Side-chain changes in a minibinder against Mediator subunit 18

The target is Mediator of RNA polymerase II transcription subunit 18 from Ascidiacea.

Target sequence: MVEPANYQPLSGEIPSNVNVQEYFLQGSILDANADKLKQRLQGLCDNVPPEPFTDHEQIYFLKNATSMLPIIVKACKSLAKPSTPWQIKYVGATEVGEHNKPTMIRSCVTVAVSNDPAQFLDNLGFSLQSEVILKGYFYRKGRLQITVSKISVPPTATCDTSKLEASASSHLVEVNTTASPRDETAGDEVKNFCQLLRPAIVLNKVDHRKLQQWQ

Starting binder sequence: SSERKEFKKEITRRLRKHFSKALKLIDKLEDEGEDPKEYESVLFFIMAQILLILRKFGDADSEEAFEKVRKDIKESFKEIEKEVDEVFKRR

Backbone model:
């Protein structure tokens, strides 16, 4: 049995070098089909039990980024493993030429911090835009990370985020890996793995930065 | 402790000052018609430095550690200014 001592957030921790990129595809599946997908993932992924997770994700925007896309920082905390640190992530620009790439590619930096970052981010001018709870299972295939999860809104505090859709009938699925910008095989590995999940689910490129522009 | 709280406030104030200055440099690059890739790259570098400082700030537990964080902030923003200058030189 694999020890879950090494917490696996939405993305890996970046060392002092910021030359890593995420390669990913995403999709959704109806709740009724989620158990079949989980069974298929157990057969395709590494021979270890899938790890359950419950993550509290906060999304912060910089209020007065007047001249370009808003600056977005994510703060994630595991509720399943409360002794683990917060993970703070900044997602940079999507690669130019995304049309001819097999996956979404984005630069990111993630750090682990022991204390709640909310006051720090507020002091820098960031405001909390939304909060969600992600609950699901984490699978691994070599360097690929696969999550199958449901999104819900925390029950109190943030009435403004309560208009998030009642997509309560579906699960979010993501296949992701983190690799060097010079790694020419990471995108194909993600794409090829996702092909094995058809026809149960089709995973596609989704640019979250473009979607957030319509807020 | 009250003393630790005051150090945290002072460090946060310094960081906000430098961050605001760096964002104004990004605005200047955009206003002068710089290629979006150039100022997005500089912004990524700025945010990477901010997050690395946040990590060190969270780990600090003594006056000496806070002084080191203060020094690191100063050095990080010198590097940011250097990066911006290199973008302008390429014009």
């Amino acid at each position: 049995m694999v020890e879950p001592a090494n917490y696996q957030p939405l993305s890996g921790e970046i060392p002092s070098n910021v030359n890593v990129q995420e390669y990913f595809l995403q999709g959704s599946i109806l709740d009724a089909n989620a158990d079949k997908l989980k069974q298929r993932l157990q057969g395709l992924c590494d021979n270890v039990p899938p790890e359950p997770f419950t993550d509290h994700e906060q999304i912060y925007f910089l209020k007065n980024a007047t001249s370009m896309l808003p600056i977005i920082v994510k703060a994630c905390k595991s509720l399943a493993k409360p002794s683990t640190p917060w993970q703070i992530k900044y997602v940079g620009a999507t690669e130019v030429g995304e049309h001819n790439k097999p996956t979404m590619i984005r630069s990111c930096v993630t750090v682990a911090v022991s204390n709640d970052p909310a006051q720090f981010l507020d002091n820098l001018g960031f405001s909390l835009q939304s909060e969600v709870i992600l609950k699901g299972y984490f699978y691994r295939k070599g360097r690929l990370q696969i999550t199958v999860s449901k999104i819900s809104v925390p029950p109190t505090a943030t009435c403004d985020t309560s208009k998030l859709e009642a997509s309560a009938s579906s699960h979010l699925v993501e296949v992701n890996t983190t690799a060097s910008p010079r790694d020419e095989t990471a995108g194909d590995e993600v794409k090829n793995f996702c092909q094995l999940l058809r026809p149960a689910i089709v995973l596609n490129k989704v640019d979250h930065r473009k979607l957030q522009q319509w807020q | 402790s009250s003393e630790r709280k005051e150090f945290k406030k002072e460090i946060t104030r310094r960081l906000r000052k430098h961050f605001s200055k760096a964002l104004k440099l990004i605005d200047k690059l955009e206003d002068e018609g710089e290629d979006p890739k150039e100022y997005e790259s500089v912004l990524f570098f700025i945010m990477a430095q901010i997050l690395l400082i946040l990590r060190k700030f969270g780990d600090a537990d003594s006056e000496e550690a806070f002084e080191k964080v203060r020094k690191d902030i100063k050095e990080s923003f010198k590097e940011i200014e250097k990066e911006v200058d290199e973008v302008f030189k390429r014009r």

All structures and binding outcomes here are computed predictions, and none comes from an experiment.

The first candidate changes binder Leu51 to Ala and Arg55 to Lys, both in helix 2. Leu51 lies against target strand residues Ile88, Lys89, Tyr90, Val109 and Val111, and Arg55 against Val111. The predicted grip on the target loosens sharply. No reliable bound arrangement emerges, possibly because alanine is too small to cover this largely hydrophobic surface, although Lys55 may contribute. The starting design remains the parent, the best design so far, on which the next changes are made.

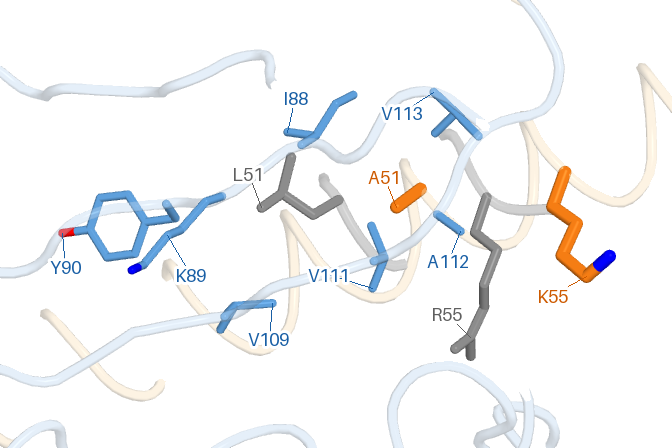
Leu51 to Ala and Arg55 to Lys near target Ile88, Tyr90 and Val111, with old side chains gray, new ones orange and target residues blue. Each close-up shows one of several predicted models, with close polar atoms joined by dashes; some don't hold up in repeat predictions, and the text doesn't count them.

In binder helix 1, Arg16 to Val and Glu30 to Leu replace hydrogen bond partners of the target's Asn123 backbone and Ser67, respectively. The pair strongly destabilizes the modelled complex. Val16 meets target Asn123 and Leu124, Leu30 only grazes Thr66, and some packing is lost elsewhere. These contacts do not clearly explain so large a decline.

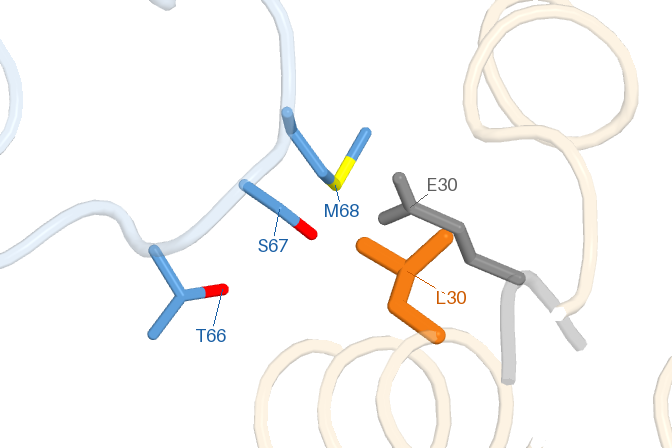
Glu30 to Leu beside target Thr66, Ser67 and Met68.

The binder is next changed by Tyr39 to Phe, at a marginal contact with target Met68, and Leu51 to Tyr, on the strand surface around Ile88. What follows for predicted binding is severe impairment. The binder cannot be placed with confidence. One possible cause is the cost of burying a hydroxyl at position 51 among nonpolar side chains.

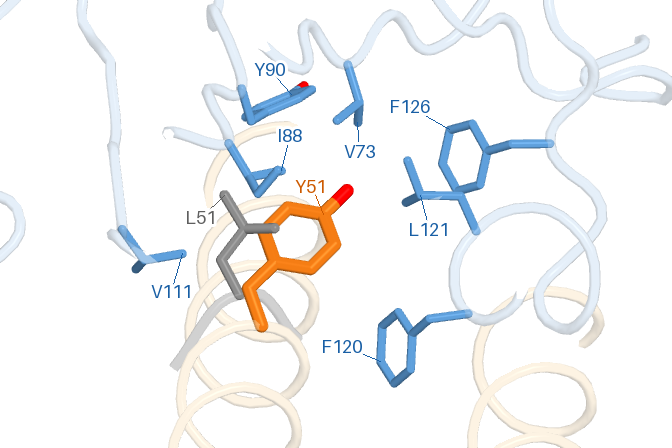
Leu51 to Tyr laid onto the parent's pose, with target Val73, Ile88, Tyr90 and Phe120.

Another candidate combines Arg16 to Lys, Glu30 to Ile, Phe44 to Gln and Leu54 to Phe. On the target, Arg16 bonds to Asn123 and Glu30 to Ser67, while Phe44 covers the strands around Tyr90 and Val109, and Leu54 touches Ile88, Val113 and Phe120. The computed grip tightens, and this candidate becomes the parent.

Gln44 now hydrogen bonds to the backbone of target Val20 and Cys108, which a phenyl ring cannot do. Phe54 keeps the leucine's partners and adds Asn115 and Pro117. Lys16 and Ile30 give up the earlier hydrogen bonds, but binder Asp27 gains one to the target's Ser67 backbone. Polar pairing at 44 and fuller packing at 54 are plausible reasons for the gain, though neither is isolated.

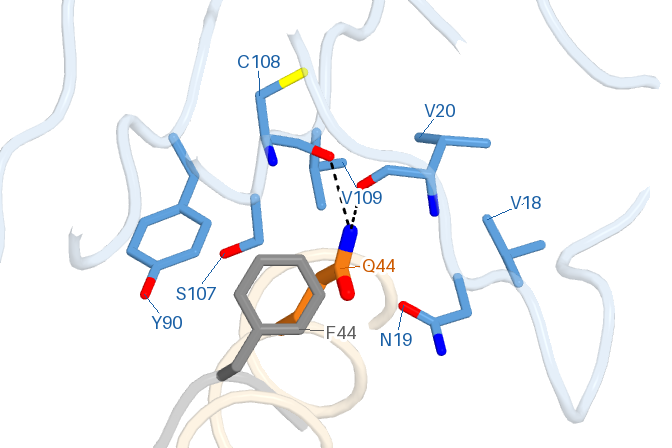
Phe44 to Gln among target Val20, Tyr90, Ser107 and Cys108.

Thr12 to Val and Asp27 to Thr alter binder helix 1, where Thr12 touches target Asn123 and Asp27 bonds to Ser67. Together they leave the predicted stability of the complex about unchanged, and the parent is kept. Val12 adds target Phe120, whereas Thr27 merely brushes Thr66. The bonds to Ser67 appear either dispensable or offset by new packing.

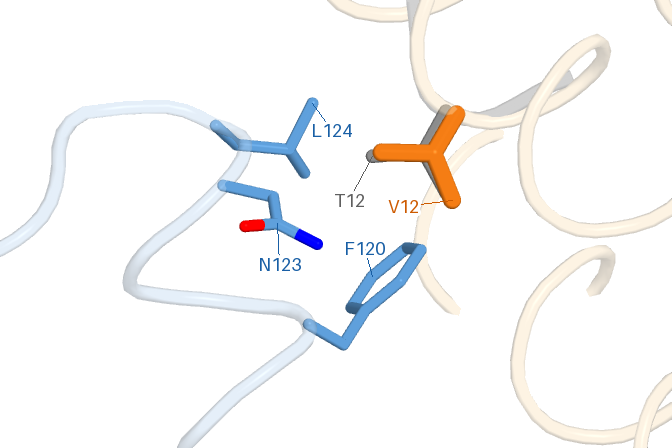
Thr12 to Val with target Phe120, Asn123 and Leu124.

Binder helix 2 is changed by Glu40 to Arg and Phe54 to Tyr. Glu40 bonds to target Tyr90 and Ser107, and Phe54 occupies the patch around Val113 and Phe120. No net effect on binding is predicted. Arg40 instead bonds to the target's Thr94 backbone and Tyr54 retains most of the ring's contacts, suggesting a roughly even exchange.

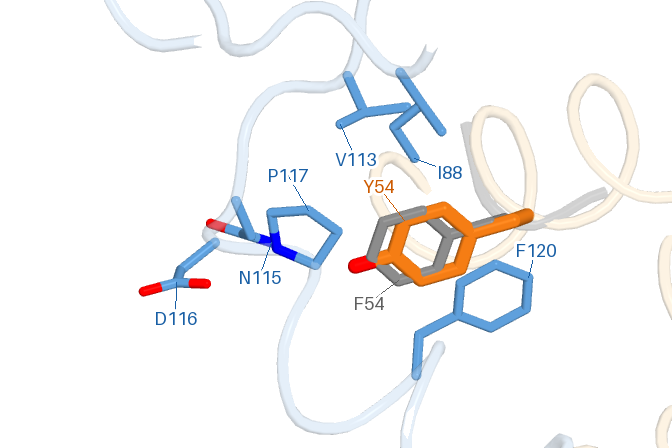
Phe54 to Tyr against target Ile88, Val113, Pro117 and Phe120.

The next candidate carries Leu15 to Phe, Met47 to Leu, Gln49 to Asp and Arg55 to Lys. In that order, the old residues touch target Phe120 and Leu124, Ile71 and Tyr90, Ile14, and Val111 and Val113. The modelled grip loosens greatly. The binder shifts, with Phe15 losing target Phe120, Leu47 losing Ile71, Asp49 losing Ile14 and Lys55 losing Val113. The damage may be cumulative and cannot be assigned to one change.

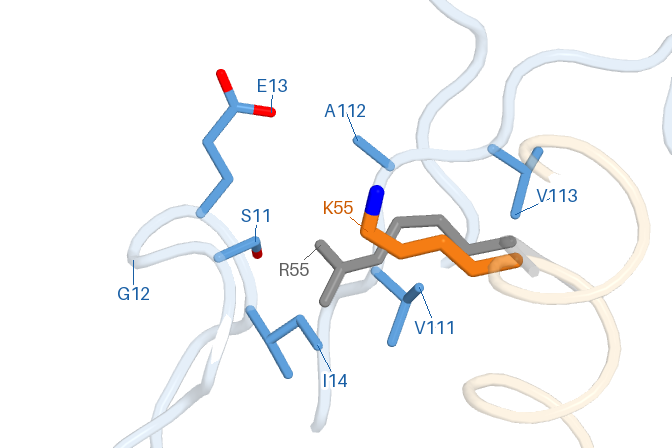
Arg55 to Lys near target Ile14, Val111 and Val113.

Leu43 to Tyr and Phe45 to Met come next. Binder Leu43 rests on target Ile71 and Tyr90, while Phe45 scarcely reaches Pro15. The computed complex is about as stable as before. Tyr43 meets target Met68 and Ile71, and Met45 finds Val18, so both sites seem to accept other bulky side chains without benefit.

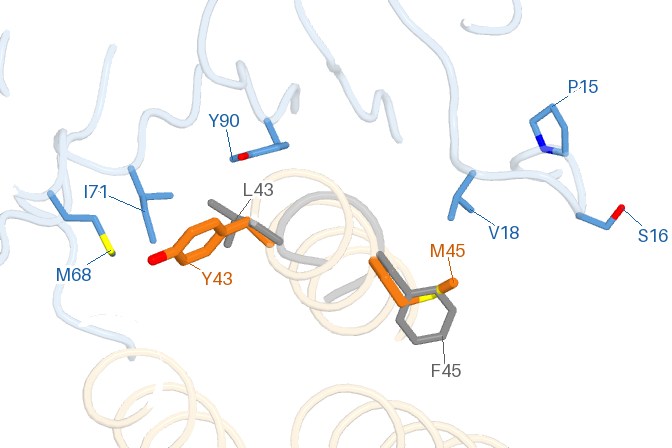
Leu43 to Tyr and Phe45 to Met with target Pro15, Val18, Met68 and Ile71.

The binder is then changed by Phe19 to Ser, Leu23 to Lys, Leu43 to Met and Met47 to Leu. Phe19 contacts target Leu62 and Phe126, Leu23 contacts Ala65 and Ile71, and the other two share Ile71 and Tyr90. Predicted binding is heavily impaired. In a displaced pose, Ser19 and Lys23 both lie by target Leu124. Polar side chains probably suit their former hydrophobic partners poorly, though the helix 2 changes may also matter.

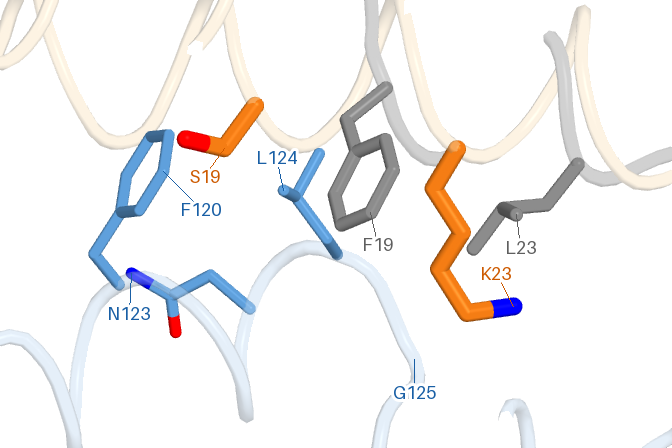
Phe19 to Ser and Leu23 to Lys near target Asn123, Leu124 and Gly125, with the old binder laid onto the new pose.

Leu15 to Ile, Pro36 to Tyr, Gln44 to Met and Phe54 to Met span the binder's interface. Leu15 and Phe54 share target Phe120, Pro36 touches Val96, and Gln44 bonds to Val20 and Cys108. The expected grip becomes far looser. With no dependable pose, contacts offer no explanation, although methionine cannot donate the hydrogen bonds that glutamine does.

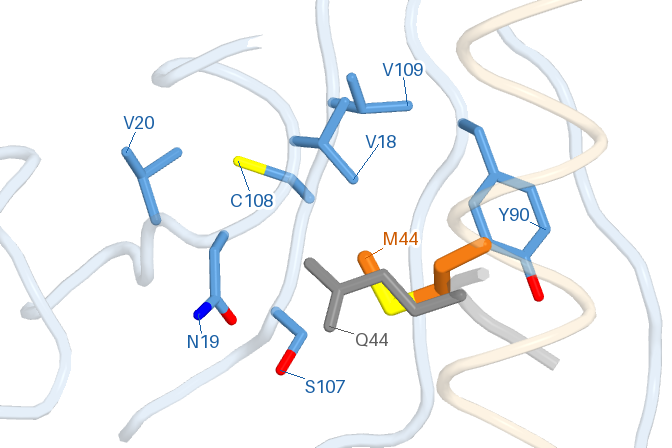
Gln44 to Met with target Val20, Ser107 and Cys108.

Gln44 to Met also appears with Lys16 to Phe, Phe19 to Trp and Gly58 to Tyr. Binder Gln44 bonds to the target backbone and Phe19 touches Leu62 and Phe126, while Lys16 and Gly58 make only glancing contacts. This set markedly destabilizes the predicted complex. Met44 spreads over target Tyr90 and Ser107 to Val109, and Trp19 adds a bond to the Leu124 backbone. These additions may fail to repay the lost glutamine bonds.

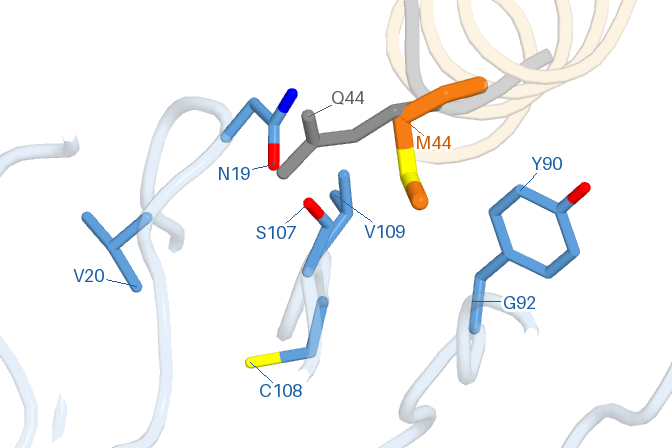
Gln44 to Met against target Tyr90, Ser107, Cys108 and Val109.

A further candidate changes binder Leu23 to Trp, Leu43 to Tyr, Gln44 to Leu and Phe57 to His. Both parent leucines touch target Ile71, Gln44 bonds to Val20 and Cys108, and Phe57 touches Phe120. A large impairment of computed binding follows. Trp23 and Tyr43 still reach target Ile71, but His57 has no stable partner and Leu44 offers only packing. This again fits a need for hydrogen bonding at position 44.

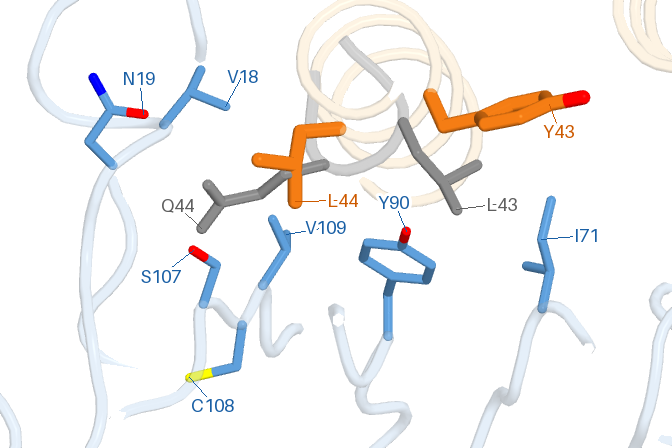
Gln44 to Leu and Leu43 to Tyr near target Val18, Ile71, Tyr90 and Val109.

Ile30 to Val, Glu40 to Arg, Gln44 to Arg and Phe45 to Ile are made together. Binder Ile30 touches target Met68, Glu40 bonds to Tyr90 and Ser107, Gln44 bonds to Val20 and Cys108, and Phe45 grazes Pro15. The predicted grip neither tightens nor loosens. Arg44 hydrogen bonds to target Asn19 and the Val18 backbone, suggesting that another long hydrogen bond donor can stand in for glutamine.

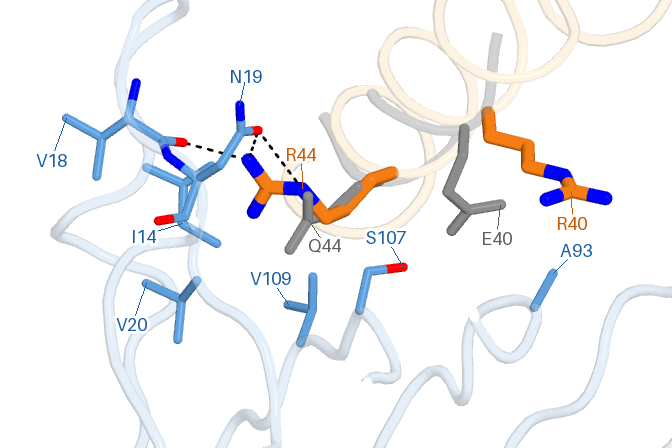
Gln44 to Arg and Glu40 to Arg with target Val18, Asn19 and Ala93.

Thr12 to Asn alters the binder's contact with target Asn123, and Ser76 to Leu alters a helix 3 residue just within reach of target Ile14. The pair leaves modelled stability essentially unchanged. Asn12 adds a bond from its own backbone to target Asn123, while Leu76 makes no lasting contact. Position 12 appears tolerant of modestly sized side chains.

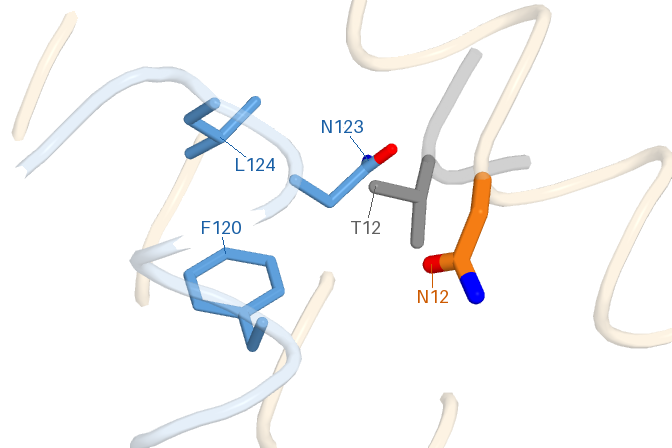
Thr12 to Asn beside target Phe120, Asn123 and Leu124.

The binder is changed by Leu23 to Ile, Glu40 to Arg, Met47 to Ala and Ala48 to Tyr. Leu23 and Met47 share target Ile71, Glu40 and Met47 share Tyr90, and Ala48 sits against Val109. Predicted binding suffers greatly. Tyr48 reaches target Val18, Val109 and Val111, Ala47 keeps only Tyr90, and the binder moves. Transferring bulk from position 47 to 48 may prevent helix 2 from seating on the strands.

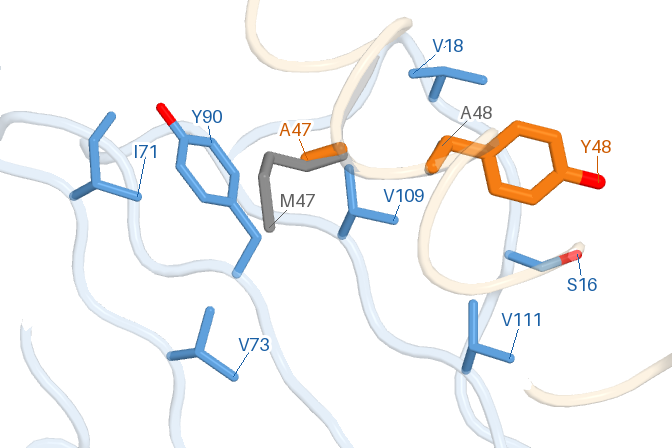
Ala48 to Tyr and Met47 to Ala among target Val18, Ile71, Tyr90 and Val109.

Ile50 to Leu is paired with Lys74 to Glu. Binder Ile50 touches Phe120 on a target helix, while Lys74, in binder helix 3, has no persistent target contact. The computed grip tightens, and both changes pass into the new parent. Leu50 reaches target Leu124 as well as Phe120, and Glu74 stays unengaged. Leucine branches farther from the backbone and may fit this hydrophobic pair better, although an indirect effect of the charge reversal cannot be excluded.

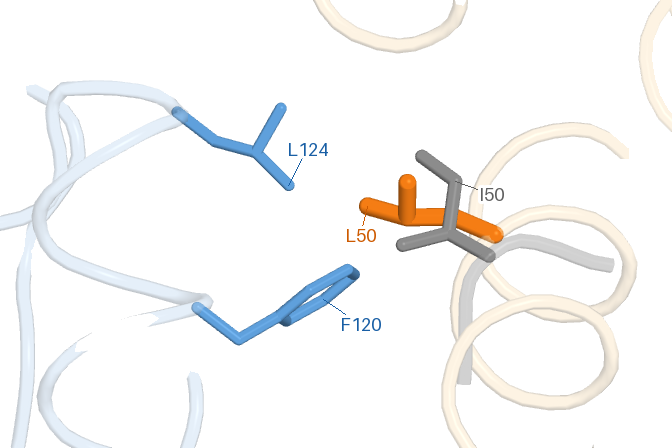
Ile50 to Leu against target Phe120 and Leu124.

Glu34 to Arg changes a binder loop residue with no regular target partner, and Leu51 to Phe changes one touching target Ile88 and Val111. The predicted stability of the complex stays about the same, so neither is retained. Phe51 adds target Val73, Lys89, Tyr90 and Val109 without evident benefit. Tolerance of this ring supports the idea that the hydroxyl was the difficulty with tyrosine.

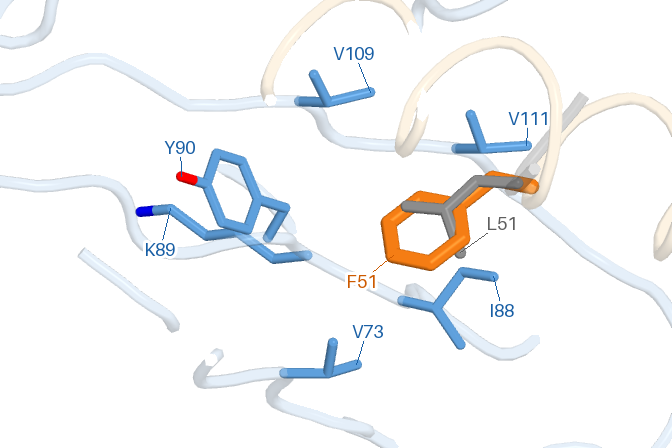
Leu51 to Phe among target Val73, Ile88, Tyr90 and Val111.

The binder is changed by Leu43 to Phe, Gln44 to Met, Phe54 to Trp and Gly58 to Ala. Leu43 touches target Ile71 and Tyr90, Gln44 bonds to Val20 and Cys108, Phe54 covers Val113, Pro117 and Phe120, and the Gly58 backbone bonds to Asn115. Modelled binding is severely impaired. The new residues at 43, 54 and 58 keep those partners, but Met44 trades hydrogen bonds for packing, and binder Glu40 loses its bond to target Tyr90. Position 44 is again a likely contributor.

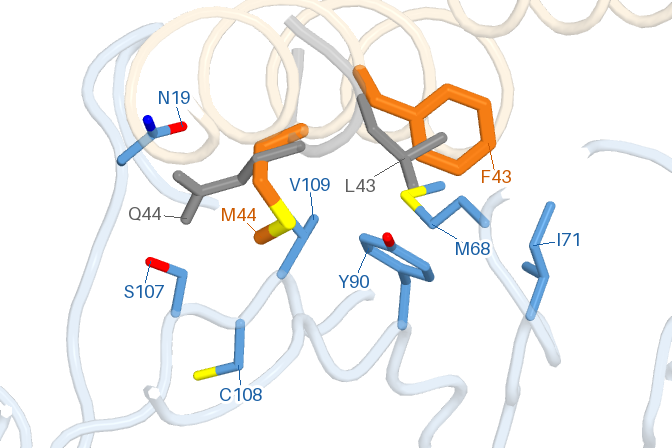
Gln44 to Met and Leu43 to Phe with target Met68, Ile71, Tyr90 and Cys108.

The best design overall carries Arg16 to Lys, Glu30 to Ile, Phe44 to Gln, Ile50 to Leu, Leu54 to Phe and Lys74 to Glu. It is predicted to bind better than the starting design, through a confidently modelled interface.

Final binder sequence: SSERKEFKKEITRRLKKHFSKALKLIDKLIDEGEDPKEYESVLQFIMAQLLLIFRKFGDADSEEAFEKVRKDIEESFKEIEKEVDEVFKRR

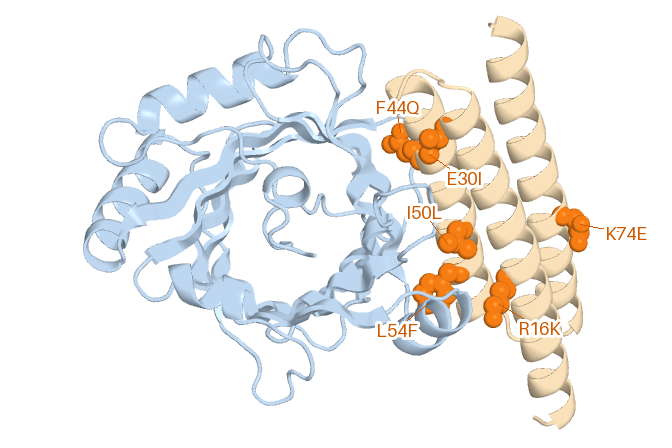
The final complex, with the target pale blue, the binder pale orange and side chains that differ from the start as orange spheres.

The predictions favor a binder whose helix 2 carries most of the interface, combining a polar segment with a hydrophobic one. Position 44 appears to need a hydrogen bond donor, such as Gln reaching the backbone of target Val20 and Cys108, while position 40 accepts Glu or Arg. Met47, a small Ala48 and Leu or Phe at 51 cover the target strands. Leu50 and an aromatic Phe or Tyr at 54 gather around target Phe120, with Arg55 lying over Val111 and Val113. Nonpolar Leu15, Phe19 and Leu23 add support from binder helix 1.

The predictions disfavor candidates with Met or Leu at binder position 44, Leu or Ala at 47, Tyr at 48, Ala or Tyr at 51, Lys at 55, or polar residues at 19 and 23. Because every candidate combines changes, these preferences are inferences from patterns across designs.